Minibinder mutations against a Eubacteriales DUF523 domain-containing protein

The surface covered by the binder lay on a DUF523 domain-containing protein from Eubacteriales. It was formed by two stretches of the target chain, each part helix and part loop, in which hydrophobic side chains were mixed with charged ones. All structures here were computed, and every effect on binding is a prediction rather than a measurement.

Target sequence: MFPDVRGRKILIVAHCIFNQNAVMNSVASYPGTMEKVANLIMDAKIGILQMPCLEMNTLGLDRGKIEGYKDGITVENTRIRGALEENIPDKIMNDFVNYIILQIKEYMRYGFTIVGIVGINRSPTCGVNTTSANGVEVEGEGIFIQKIKRELKNLNIEIPFVGVKGSEPEKSVADLKALLGMK

Starting sequence of the 72-residue binder: QSEKEKLMEKLRRLMRELRRLLKESDGKSLISEMEIYLVAKRAESALEAIQKYGGSSEELKEYARVIRAVAQ

Predicted starting complex, target first:
Amino acid sequence: MFPDVRGRKILIVAHCIFNQNAVMNSVASYPGTMEKVANLIMDAKIGILQMPCLEMNTLGLDRGKIEGYKDGITVENTRIRGALEENIPDKIMNDFVNYIILQIKEYMRYGFTIVGIVGINRSPTCGVNTTSANGVEVEGEGIFIQKIKRELKNLNIEIPFVGVKGSEPEKSVADLKALLGMK
Amino acid sequence: QSEKEKLMEKLRRLMRELRRLLKESDGKSLISEMEIYLVAKRAESALEAIQKYGGSSEELKEYARVIRAVAQ
Repeated sequence: MFPDVRGRKILIVAHCIFNQNAVMNSVASYPGTMEKVANLIMDAKIGILQMPCLEMNTLGLDRGKIEGYKDGITVENTRIRGALEENIPDKIMNDFVNYIILQIKEYMRYGFTIVGIVGINRSPTCGVNTTSANGVEVEGEGIFIQKIKRELKNLNIEIPFVGVKGSEPEKSVADLKALLGMK
Repeated sequence: QSEKEKLMEKLRRLMRELRRLLKESDGKSLISEMEIYLVAKRAESALEAIQKYGGSSEELKEYARVIRAVAQ
């Protein structure tokens, strides 16, 4: 038992929600955190599990483009998605999924609540409602989200997923409020 | 030409690092695999940038083979 003031609620978040320095070249919308989303989470008094950034941990900060990319964001995201499907990134991705799943299982074993998993729409990695494929933003999930969902399904665990977007702070806050049961 | 020479120096440096990492790796360390893949992708980017200046060499062909073995 845990006879103390802990809230027993955890929100799992994409890395860049609390660290915009990790995002792809030229796409950071904020100097540090996604401020409105991050502030809302802090106001909810909920525990935060920040996911590692798969892209930075496999492709590096420049995503392997030492002179930067010249095409549009969704074209670059399509290249990044393809790279993450290669053998070494896939192996690293499985390790990160296992790290997250282990913690989910332990919290739930003690009856704690995983309130949700928050991703980044358009992302080839962390997309929830939309991702990037074939050079454009499309409906669908990022490859990391797909793997997490697959493992949760295999374990018969249901956790809500919400996608946010740095360029759409009002919609992002509204969707997150709904998830957190806030007004 | 000077830009091509800068890129060639960078590519050679990246390929030396990649070969060192491959030689030292036992294939079991997460950090080792992450570094190997990251350096390989940066080397691939340098190789692609050099190819825009045209030309081919046995050196570049060998580098391409090594990069492909990792970035699959």

Every mutation was in the binder. Each mutant was made from, and compared with, the best design up to that point, called the baseline.

The first mutant combined L7->F in the binder's first helix with A49->M in its second. The starting design could not be placed reliably on the target, so neither old residue had contacts to describe. The changes increased the binder's predicted affinity, and both were carried forward. The binder now took a defined position, with F7 against target I66 and E67, while M49 made no lasting contact. An aromatic ring covering this target loop was a plausible source of the gain, although an indirect contribution from M49 could not be excluded.

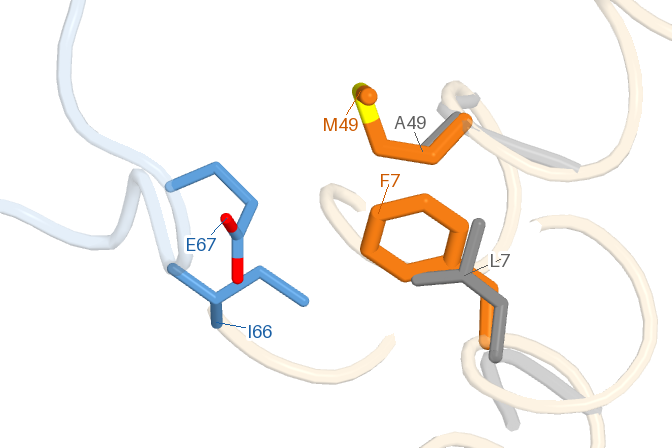
L7->F and A49->M near target I66 and E67, with old side chains in gray, new ones in orange and target residues in blue. The close-ups each come from a single predicted structure, whose polar contacts are dashed; the text goes by what most predictions agree on, which may be fewer bonds.

R42->K and S45->Q were made together in the second helix. R42 had formed a salt bridge with target D62 and rested on I66, while S45 had touched I66 and hydrogen-bonded to the target backbone at G64 and I66. This variant was predicted to bind worse, and it had no reliable placement. Lysine keeps the charge of arginine but lacks its broad, multi-donor tip, and glutamine may be too long to bond where serine did. Either could have disturbed the fit to the loop.

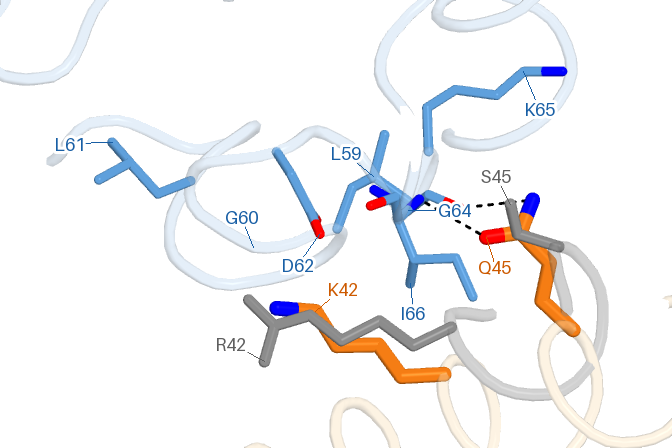
S45->Q and R42->K beside the target stretch from L59 to I66.

Another mutant paired Y37->F in the second helix with A71->Q in the binder's tail. Y37 had lain against target T58, L59, I88 and P89, with hydrogen bonds to E86 and the backbone of A83. A71 had only grazed target E86. With these mutations, the binder was predicted to hold the target less firmly, and its position became uncertain. Phenylalanine lacks the hydroxyl that lets tyrosine make such bonds, which made it the likelier cause, though the two mutations were not separated.

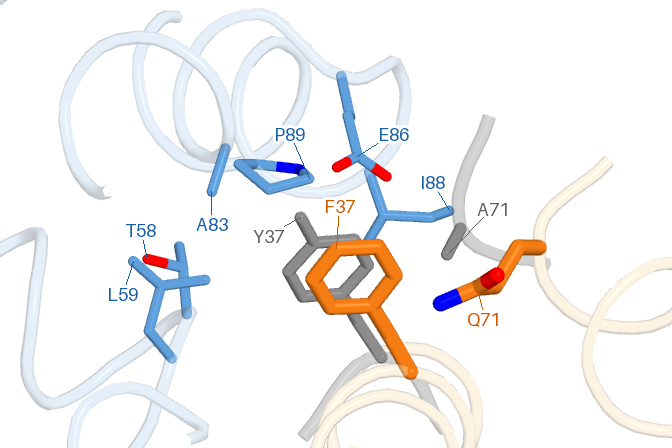
Y37->F and A71->Q, with target T58, L59, A83, E86, I88 and P89.

M34->W was evaluated with A71->H. M34, in the second helix, had nestled against target N57, I92 and F96, while A71 had its marginal contact with E86. The result was a looser predicted binder than the baseline, with no dependable docking arrangement. A rigid tryptophan may not have fitted a space that flexible methionine could adapt to, but the histidine could also have contributed.

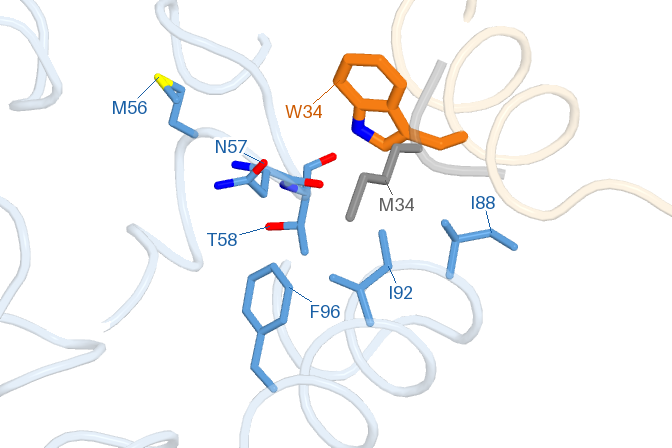
M34->W among target residues including N57, I92 and F96.

K10->M in the first helix was then combined with R42->K. The old residues had each formed a salt bridge, K10 with target E67 and R42 with target D62. The changes decreased the predicted affinity, and the model gave no trustworthy position for the binder. Methionine cannot pair with a carboxylate, so this mutant removed one link to the acidic loop while altering another.

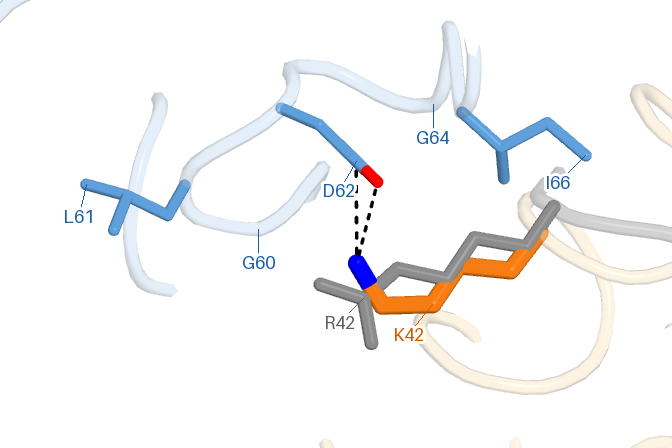
R42->K near target D62, G64 and I66.

R42->K also appeared alongside M34->S, changing the binder's contacts with target D62 and I66 on one side and N57, I92 and F96 on the other. The variant was expected to bind worse and could not be docked with confidence. Serine is probably too short and polar to replace methionine's packing. All three mutants carrying K42 had lost ground, which suggested a preference for arginine, though each had a second mutation.

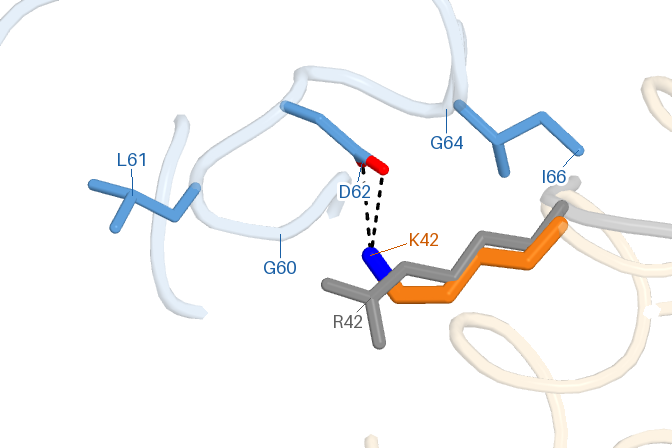
R42->K and the target loop residues G60, L61, D62, G64 and I66.

E33->L and L38->R altered two positions in the second helix. E33 had lain against target K91 and formed a salt bridge with it, and L38 had touched target L59 and G60. With this pair, the modelled binder held the target far more firmly, and the mutant became the baseline. L33 packed against target I88 and K91. R38 kept the contacts with L59 and G60, reached N57 and hydrogen-bonded to the backbone of M56. Leucine probably suited the nonpolar surface of I88 and the lysine's hydrocarbon stem, while arginine could both pack and donate a bond to a backbone carbonyl. Their separate shares were unknown.

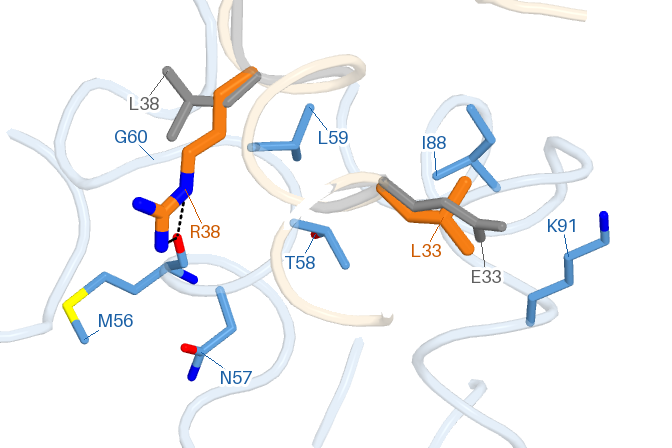
L38->R and E33->L, with target M56 to G60, I88 and K91.

L33->N and S45->A were evaluated on this baseline, where L33 touched target I88 and K91, and S45 touched I66 and bonded to its backbone. The resulting binder was predicted to be far looser. N33 contacted target I88 and I92 but not K91, and A45 still touched I66 without the hydrogen bond. Binder F7 also lost its contact with target E67. Placing a polar amide against isoleucines and removing the serine hydroxyl were both plausible costs.

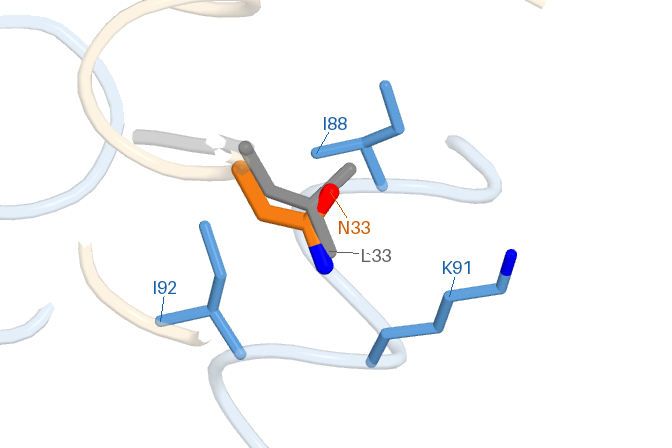
L33->N beside target I88, K91 and I92.

F7->Y was paired with E48->H in the second helix. F7 had rested on target I66 and E67, and E48 had just brushed target K65. The changes left the predicted affinity about the same, and the baseline was retained. Y7 stayed on I66 and hydrogen-bonded to E67, while H48 had no persistent contact. Either aromatic ring seemed able to cover I66, and the added bond brought no evident net benefit.

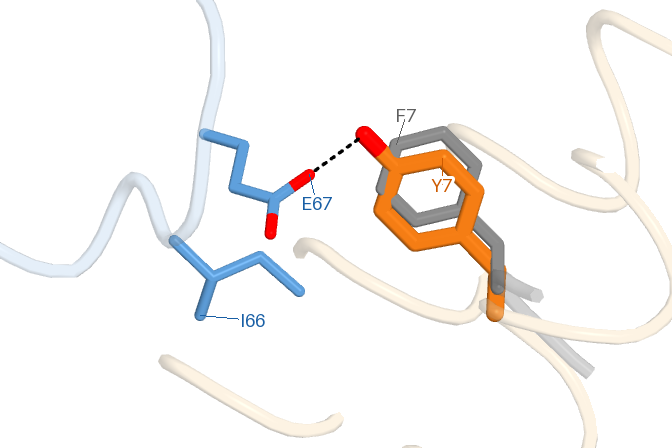
F7->Y next to target I66 and E67.

K52->L in the second helix was made with Q72->D at the C-terminus. K52 had no regular partner on the target, and Q72 had shared a backbone-to-backbone hydrogen bond with target N87. This variant was predicted to bind worse. L52 likewise stayed off the target, and the backbone of D72 still bonded to N87, so the contacts did not explain the decline.

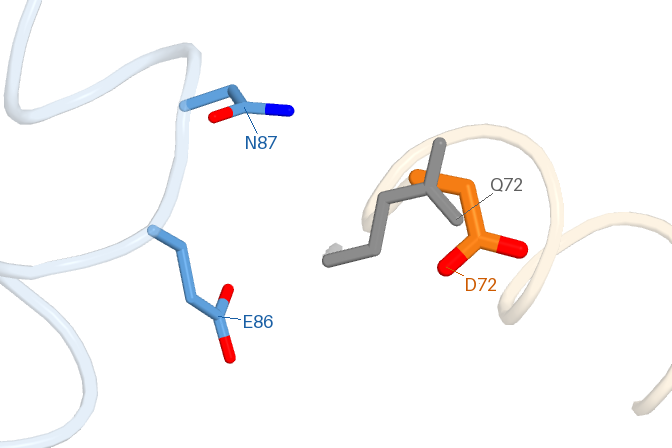
Q72->D near target E86 and N87.

L30->F and R42->L were both in the second helix. L30 had packed against target I92 and D95, and R42 had paired with target D62 while touching I66. With these mutations, the binder held the target far less firmly in the prediction. F30 added a contact with target F96, while binder M34 lost its own. L42 touched D62, G64 and I66 but could form no salt bridge. Elsewhere, binder K10 gained contact with I66, and Q72 lost its backbone bond to target N87. The extra packing apparently did not make up for the missing charge pair, and the ring at position 30 may have displaced M34.

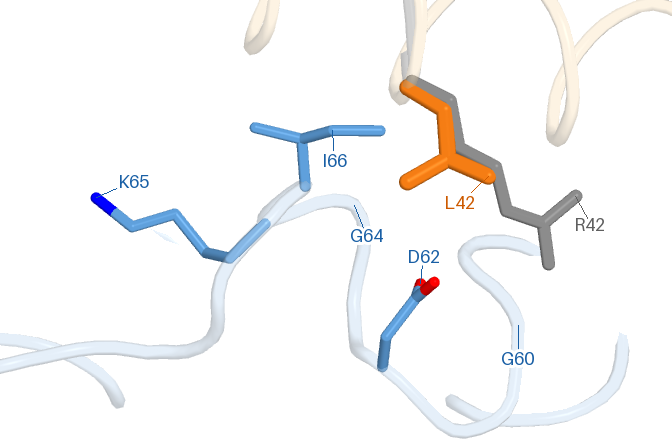
R42->L against target G60, D62, G64, K65 and I66.

L30->H was evaluated with A71->H, replacing the leucine on target I92 and D95 and the alanine at the edge of E86. The outcome was a looser predicted binder than the baseline. H30 hydrogen-bonded to D95 but left I92, and the backbone of H71 bonded to target N87 as Q72 lost that link. Binder R42 gained contact with target G64 and a bond to the backbone of L59, but M34 came away from I92 and F96. As with phenylalanine, a ring at position 30 coincided with poorer M34 packing, which hinted at crowding.

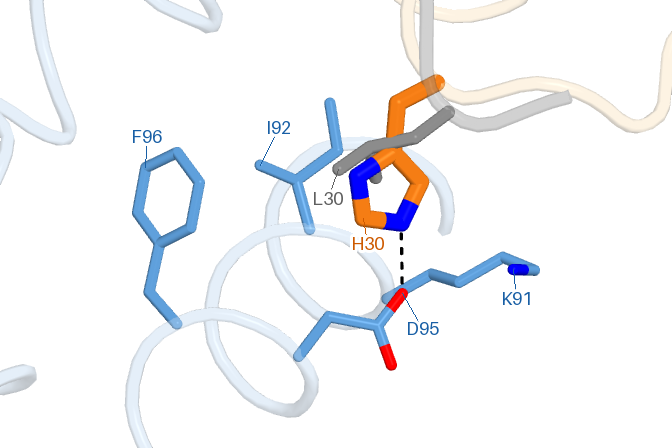
L30->H with target K91, I92, D95 and F96.

Y37->F returned with Q72->L. Y37 had bonded to target A83 and E86 from its place among T58, L59, I88 and P89, and Q72 had bonded to N87. The changes lowered the predicted affinity. F37 kept all the packing and touched E86 but made neither hydrogen bond, while the backbone of L72 still bonded to N87. The clearest difference was the missing hydroxyl, consistent with the earlier F37 mutant, although an effect of L72 remained possible.

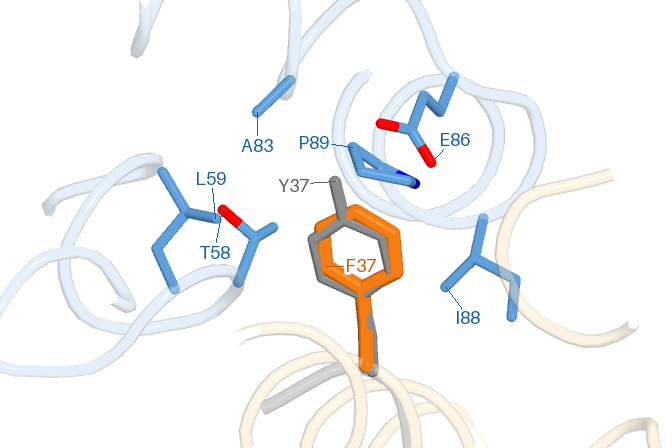
Y37->F surrounded by target T58, L59, A83, E86, I88 and P89.

Y37->M was combined with K41->R, one helical turn away. Y37 had made the same packing contacts and bonds, and K41 had lain on target L59 and formed a salt bridge with E86. The variant was predicted to bind far worse. M37 retained only target I88 and P89, while R41 kept the lysine's contacts and took over the bond to the A83 backbone. Binder L30 gained contact with target F96 and R38 a bond to N57, while Q72 lost its bond to N87. The decline probably reflected the loss of both ring and hydroxyl, since tyrosine had linked the two stretches of the target surface.

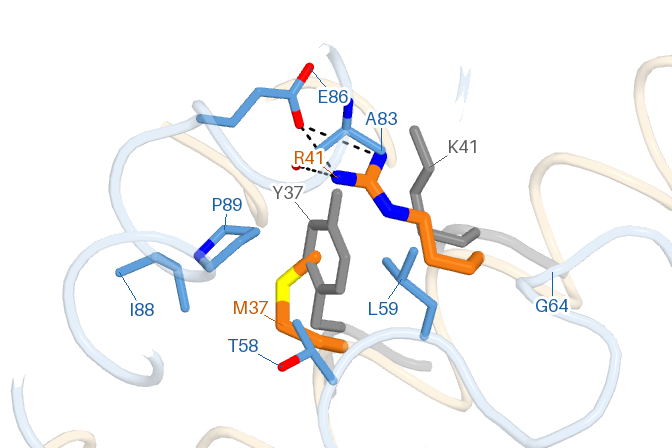
Y37->M and K41->R, with target residues including T58, L59, A83, E86, I88 and P89.

K6->R in the first helix was paired with L30->T. K6 had made no sustained target contact, and L30 had touched target I92 and D95. With these mutations, the binder was predicted to hold the target more firmly, and both were kept. R6 formed a salt bridge with target E67, and T30 stayed on I92 while hydrogen-bonding to D95. Unlike histidine, the compact threonine served both the nonpolar and the acidic neighbor, and M34 remained in place. Either mutation, or both, could have supplied the gain.

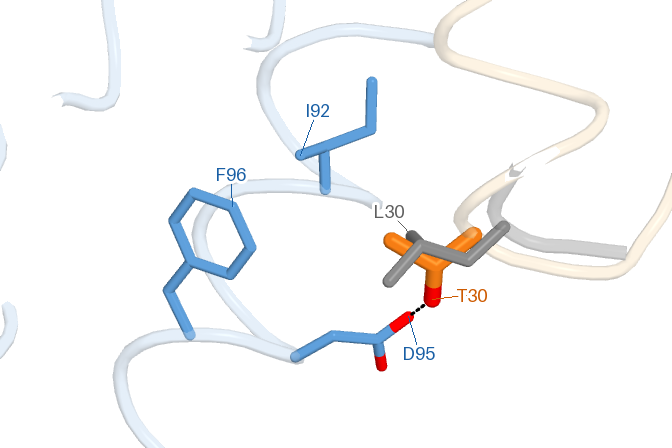
L30->T beside target I92, D95 and F96.

This mutant was the best design overall, carrying K6->R, L7->F, L30->T, E33->L, L38->R and A49->M. It had a confidently modelled interface and was predicted to bind far better than the starting design.

Final binder sequence: QSEKERFMEKLRRLMRELRRLLKESDGKSTISLMEIYRVAKRAESALEMIQKYGGSSEELKEYARVIRAVAQ

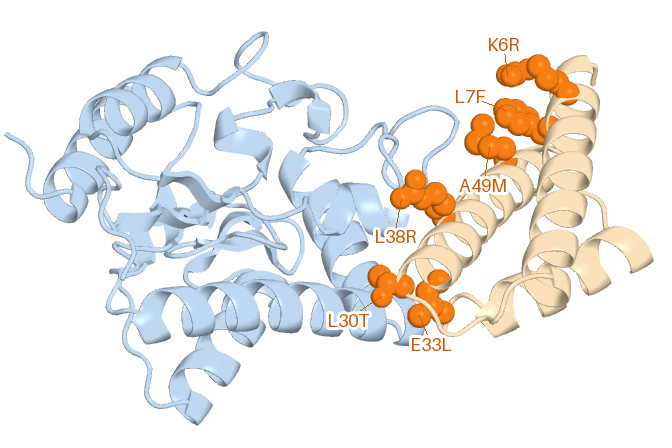
The final complex, with the target in pale blue, the binder in pale orange and side chains that differ from the start as orange spheres.

The predictions favored a binder whose second helix carried most of the interface, although mutations always came in pairs and single-position preferences were therefore inferences. Position 37 favored tyrosine, with its ring on target T58, L59, I88 and P89 and its hydroxyl available to A83 and E86. Beside it, leucine at 33 and methionine at 34 covered target I88, K91, I92 and F96, and a compact threonine at 30 joined I92 to D95. Arginine at 38 bonded to the target backbone at M56 and N57, and serine at 45 to that of I66.

The target's acidic residues favored positive partners: binder R6 and K10 for E67, K41 for E86, and R42 for D62. An aromatic residue at binder position 7 covered target I66. In the final model, binder E48 also paired with target K65 and the Q72 backbone bonded to N87. The predictions argued against replacing Y37 or R42, even with close relatives, and against rings at 30, asparagine at 33, tryptophan or serine at 34, and loss of the serine at 45. No mutant with a change at binder position 71 or 72 improved on its baseline.